Mutating an antibody Fv against a Neisseria calcium-binding protein

The surface this antibody covers, on a calcium-binding protein from Neisseria, consists mostly of loops, where lysines and acidic residues lie among a few nonpolar side chains. All structures and binding outcomes here are computer predictions, not measurements.

The target, which may be one domain of the protein: QQGSEQNDYLYAYAEGSTLDGLGGNDTLNGDKGNDTLNGGSGNDTLNGNNGNDVLNGGEGNDNLNGNSGDDTLDGGIGNDYLIGGEGRDTYIFVKGHGRDTVSNYDSGSISIDNLLFENAESIHAIFSRSGNDLLVKAFGKDDQVTVQGYFYSENYRHAHFTFADKKLANNEIMNLVV

The starting Fv: VH: QVQLQQSDAELVKPGASVKISCKASGYDFTTYFIHWVKQKPEQGLEWIGYIDPDDNTAKYNEKFKGKATLTADKSSSTAYMQLNSLTSEDSAVYFCKMLPFDYWGQGTTLTVSS VL: DIVMTQSQKFMSTSLGNRVSVTCKASQNVDDYLAWFQQKPGQSPKTLIYSASKRNSGVPDRFTGSGSGTDFTLTINNVQSEDLAEYFCQQSVRNPTTFGGGTKLEIK

HC and LC mark the antibody's heavy and light chains, each numbered sequentially. The HC covers the target's stretch from T162 to K167 and reaches E121 and I123, while the LC meets target K95, E118 and N119. Each mutant is made from the running best, initially the starting Fv, and compared with it.

What happens with HC Y32→E and HC Y50→T together? Y32, in CDR-H1, rests against target D165 and K166, while Y50, in CDR-H2, grazes target L116 and T162. Computed binding goes down sharply, and the complex cannot be modelled reliably. Lost aromatic packing or repulsion from D165 could be responsible, but the two mutations cannot be separated.

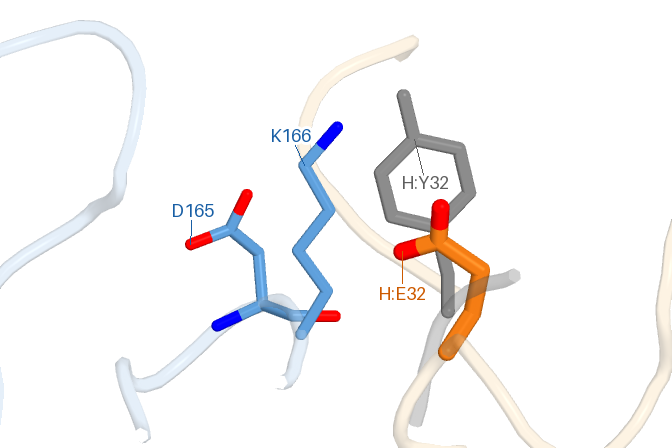
HC Y32→E, with the old side chain in gray, the new one in orange, and target D165 and K166 in blue. Throughout, dashed lines are the polar contacts of just the one model drawn; the text counts only contacts that most of the models share.

How does a positive charge fare, with HC Y32→R replacing the ring beside target D165 and K166? This mutant is expected to be a much weaker binder, and its placement is uncertain. Arginine could in principle pair with D165, so the result suggests that the tyrosine's packing matters more.

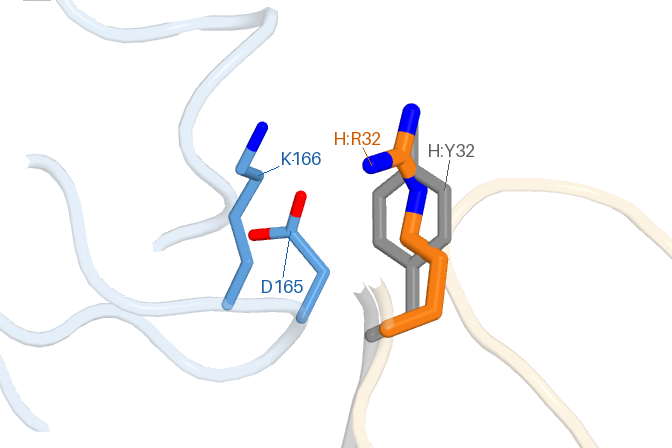
HC Y32→R beside target D165 and K166.

What does LC V92→E do in CDR-L3, where the valine lies against target K95? It is predicted to be very damaging, leaving no dependable structure. Glutamate might seem a natural partner for lysine, but lysine also has a long nonpolar stem, which valine may suit better.

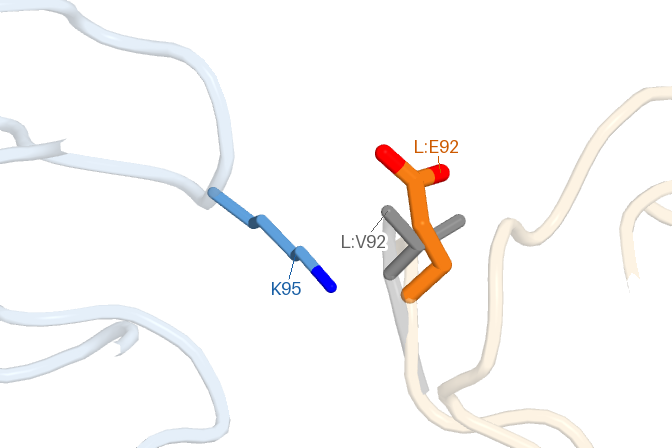
LC V92→E beside target K95.

What about HC P100→L in CDR-H3, where the proline touches target E121, I123 and D165? Computed binding goes down, and the leucine's contacts cannot be established. Proline is compact and restricts the backbone, so it may hold this short loop in a shape that fits.

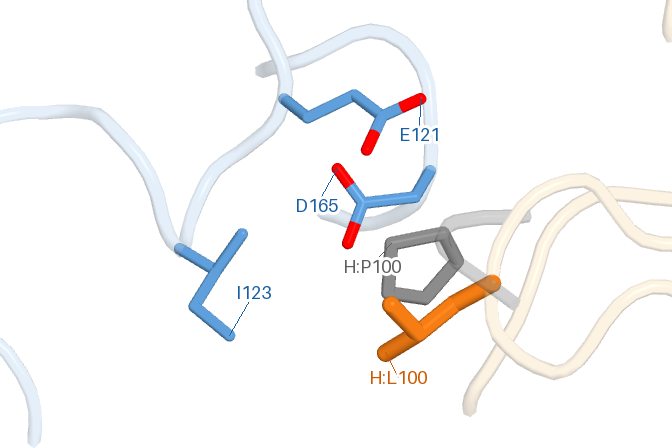
HC P100→L with target E121, I123 and D165.

How does HC P100→F fare alongside LC S52→D? The proline meets target E121, I123 and D165, whereas S52, in CDR-L2, has no lasting target contact. The mutant is predicted to bind more weakly, with no clear docking position. Losing proline is again a plausible cause, though the LC mutation may contribute.

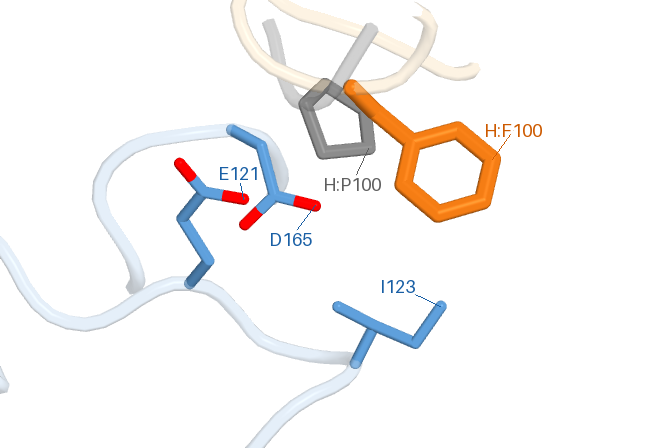
HC P100→F with target E121, I123 and D165.

What follows from HC L99→A, which shortens a CDR-H3 side chain lying against target A164 and D165? This is expected to be a weaker binder. No trustworthy structure emerges, but alanine probably leaves empty some space that leucine fills.

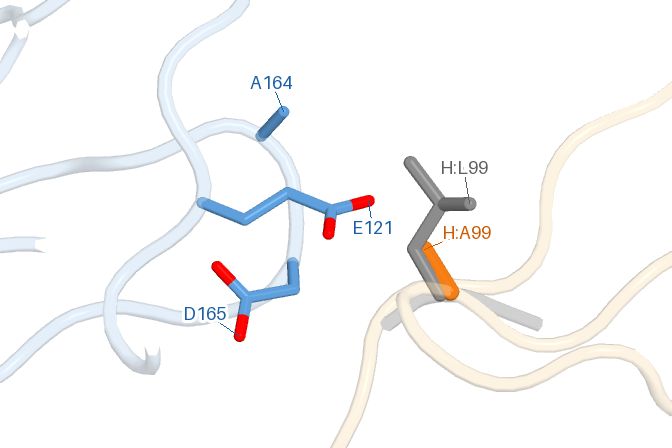
HC L99→A near target E121, A164 and D165.

And HC L99→I, which keeps the size of the side chain touching target A164 and D165? It is predicted to be damaging too, with an uncertain interface. Isoleucine branches closer to the backbone than leucine, so shape seems to matter here as well as nonpolar bulk.

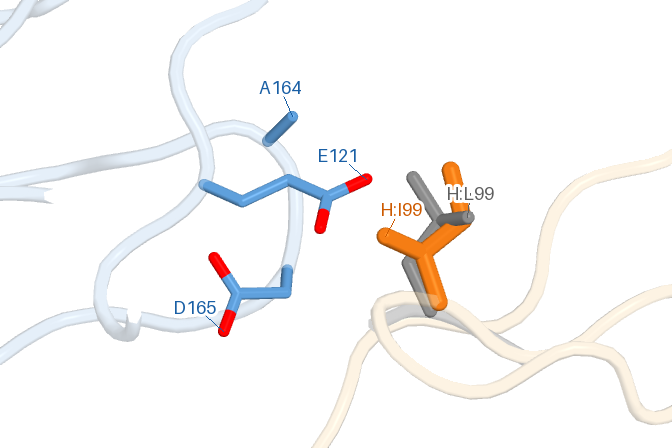
HC L99→I near target E121, A164 and D165.

What comes of pairing HC D55→N with LC N94→D? D55, in CDR-H2, forms a salt bridge with target K167, while N94, in CDR-L3, touches target E118 and hydrogen-bonds to N119. Computed binding goes down steeply, and no reliable arrangement is found. Neutralizing D55 removes a charge partner for K167, which may be costly, although neither mutation is tested alone.

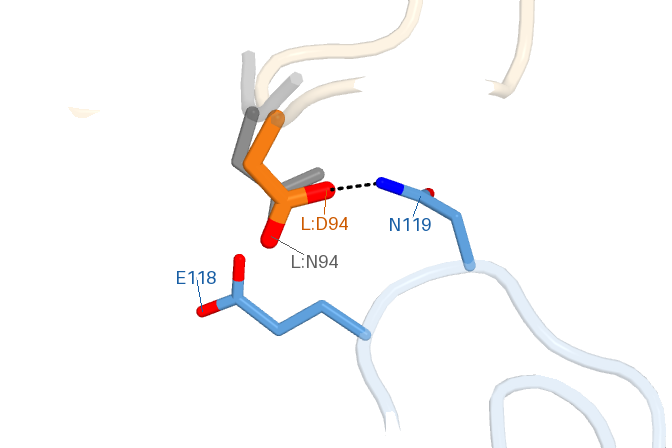
LC N94→D with target E118 and N119.

How do HC Y32→H and LC D30→E work together? The tyrosine contacts target D165 and K166, and the aspartate, in CDR-L1, contacts target K95. The pair is predicted to be strongly damaging, and the new contacts are unresolved. Histidine's smaller, more polar ring may be a poor substitute for tyrosine, but the longer LC acid could also matter.

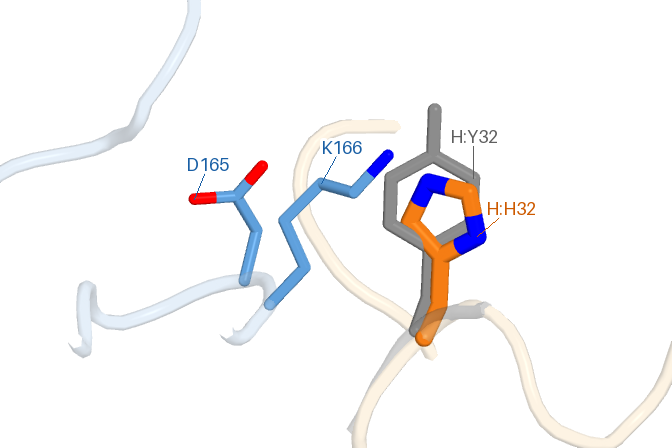
HC Y32→H beside target D165 and K166.

What is the effect of LC D30→H with LC R93→P? D30 lies against target K95, and R93, in CDR-L3, only brushes target V94, K95 and N119. This mutant is predicted to bind more tightly and becomes the running best. H30 keeps the K95 contact, and P93 makes a backbone hydrogen bond to N119. LC N94 also gains a backbone hydrogen bond to target E118, and LC Y32 bonds to the backbone of target A138. Proline may set the loop in a shape suited to backbone bonding, though histidine may share the credit.

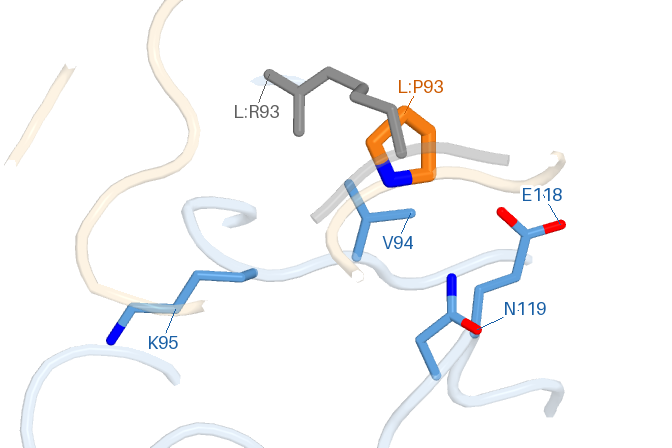
LC R93→P with target V94, K95, E118 and N119.

What if HC F33→Y is combined with LC N94→F? F33, in CDR-H1, nestles against target T162 and A164 through K167, and its backbone bonds to that of D165. N94 hydrogen-bonds to target E118 and N119. The mutant is predicted to bind far more weakly and cannot be placed with confidence. The added hydroxyl may crowd a snug site, or the new LC ring may suit its polar neighbours poorly.

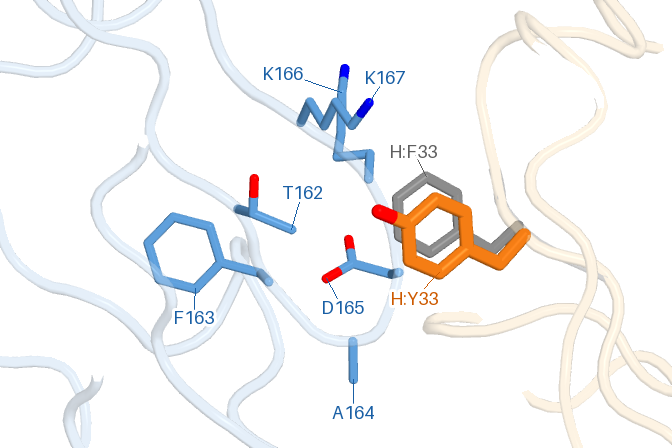
HC F33→Y against target T162 through K167.

How does LC N94→E fare alone, replacing the asparagine that bonds to target E118 and N119? Computed binding goes up, and the mutation joins the running best. E94 keeps the packing and backbone hydrogen bond with E118, but brings a like charge close to it and gives up the N119 bond. The bond from LC Y32 to target A138 also disappears. These contacts do not explain the gain.

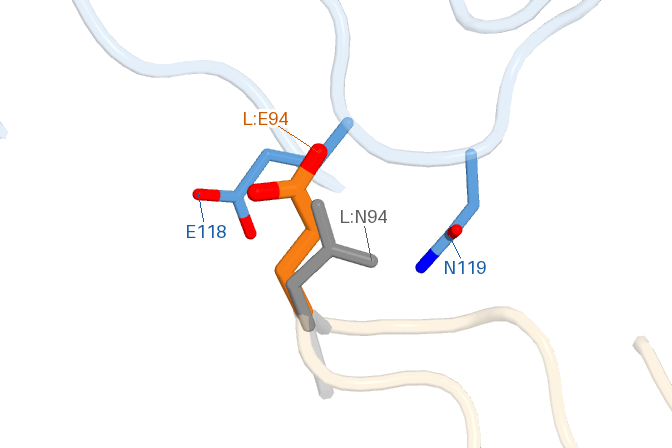
LC N94→E with target E118 and N119.

What results from HC F33→L with LC E94→Q? F33 lies against target T162 and A164 through K167, and E94 against target E118. A much weaker binder is expected, with no dependable model of the complex. Leucine may fail to reproduce the ring's broad contact, but the glutamine's share is unknown.

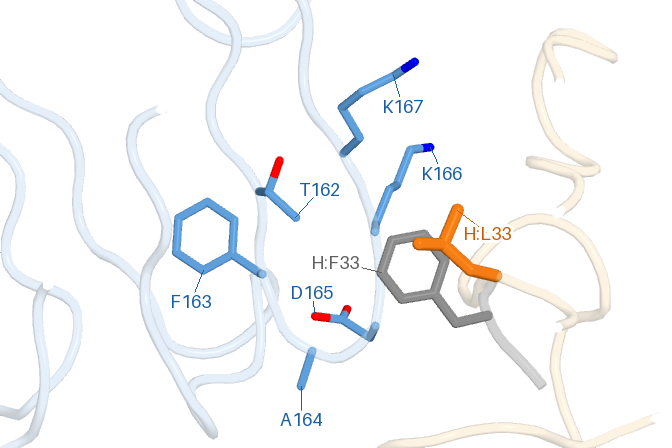
HC F33→L against target T162 through K167.

What about HC Y32→Q with HC L99→M? Both original residues touch target D165, with Y32 also reaching K166 and L99 reaching A164. Computed binding goes down a long way, and the binding geometry is unclear. Two flexible side chains may support this target loop less well, though either mutation could dominate.

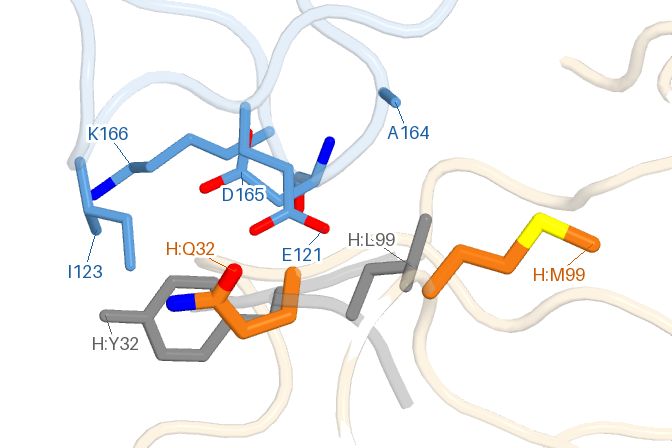
HC Y32→Q and HC L99→M, laid onto the earlier design's pose, with target E121, I123, A164, D165 and K166.

What happens with LC Y32→G and LC K53→N? This tyrosine, in CDR-L1, leans on target K95 and F139, while K53, in CDR-L2, makes no consistent target contact. The pair is predicted to be advantageous, and both mutations enter the running best. G32 scarcely reaches K95, and N53 has no stable contact either, so the contacts offer no clear explanation. Glycine might let CDR-L1 settle differently, but its effect is not isolated.

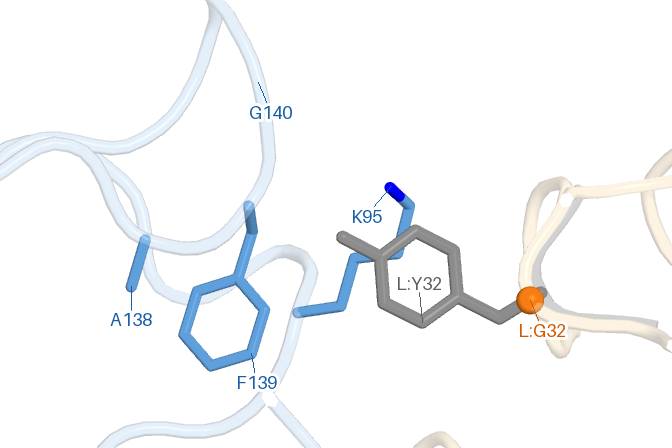
LC Y32→G near target K95, A138, F139 and G140.

What does LC P93→L do, where the proline's backbone bonds to target N119? The mutant is predicted to bind much more weakly. Leucine gains packing against target V94, but the N119 bond is lost, as is the backbone bond from LC E94 to target E118. This suggests that loop geometry is worth more here than an added nonpolar contact.

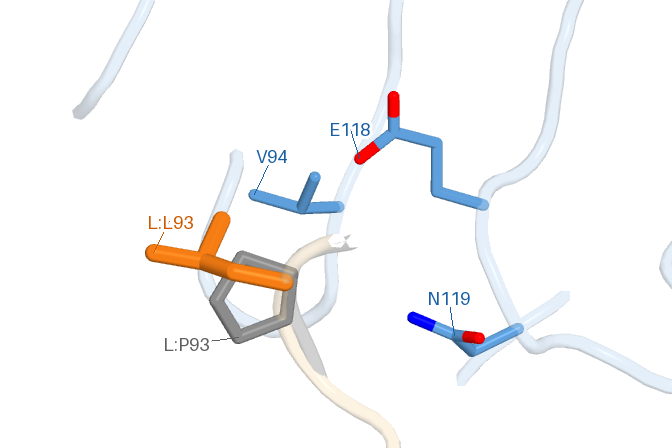
LC P93→L with target V94, E118 and N119.

How does HC D55→N fare with LC P93→A? D55 pairs with target K167, and P93 bonds to target N119. The combination is predicted to be severely damaging. N55 and A93 only skim those partners, and hydrogen bonds vanish from HC T57 to K167, LC V92 to N119 and LC E94 to target E118. A salt bridge from HC K59 to E118 and a contact between LC Y49 and target H124 appear, without making up the loss. Both mutated sites probably contribute.

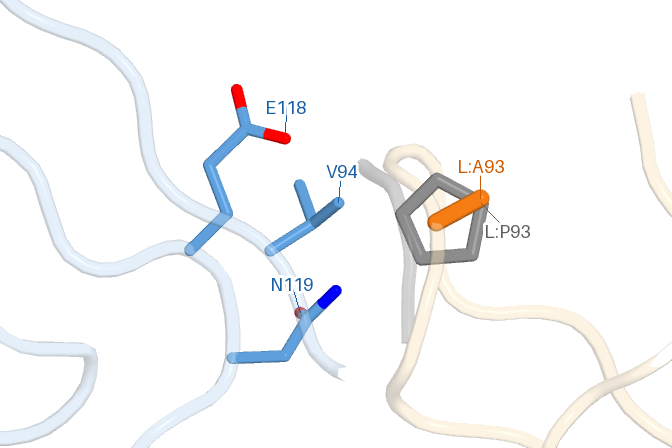
LC P93→A with target V94, E118 and N119.

The best design overall carries LC D30→H, Y32→G, K53→N, R93→P and N94→E, with the HC unchanged. It is predicted to bind far more tightly than the starting Fv, through a confidently modelled interface.

Its sequence: VH: QVQLQQSDAELVKPGASVKISCKASGYDFTTYFIHWVKQKPEQGLEWIGYIDPDDNTAKYNEKFKGKATLTADKSSSTAYMQLNSLTSEDSAVYFCKMLPFDYWGQGTTLTVSS VL: DIVMTQSQKFMSTSLGNRVSVTCKASQNVHDGLAWFQQKPGQSPKTLIYSASNRNSGVPDRFTGSGSGTDFTLTINNVQSEDLAEYFCQQSVPEPTTFGGGTKLEIK

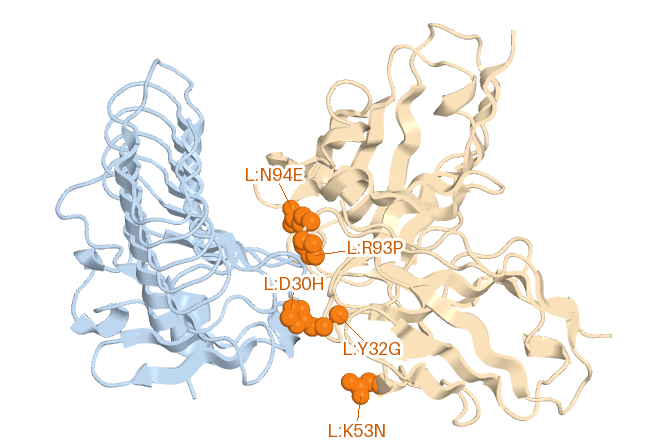
The final complex, with the target in pale blue, the binder in pale orange and side chains that differ from the start as orange spheres.

Along the target's T162 to K167 stretch, the predictions favor closely fitted side chains: aromatic HC Y32 and F33, leucine at HC 99, and proline at HC 100, which also reaches target E121 and I123. HC H35 bonds to the backbone of target A164, while acidic HC D52 and D55, helped by T57, hold target K167. The case for F33 and D55 rests on contacts and paired mutations only.

On the LC side, the predictions favor H30, D31 and nonpolar V92 around target K95, with D31 supplying a salt bridge. They also favor a CDR-L3 whose backbone bonds to target E118 and N119, with proline at 93 and glutamate at 94, while a large ring at LC 32 appears dispensable. They argue against replacing either proline, reshaping the HC packing residues, or adding a charge merely because an opposite one lies nearby.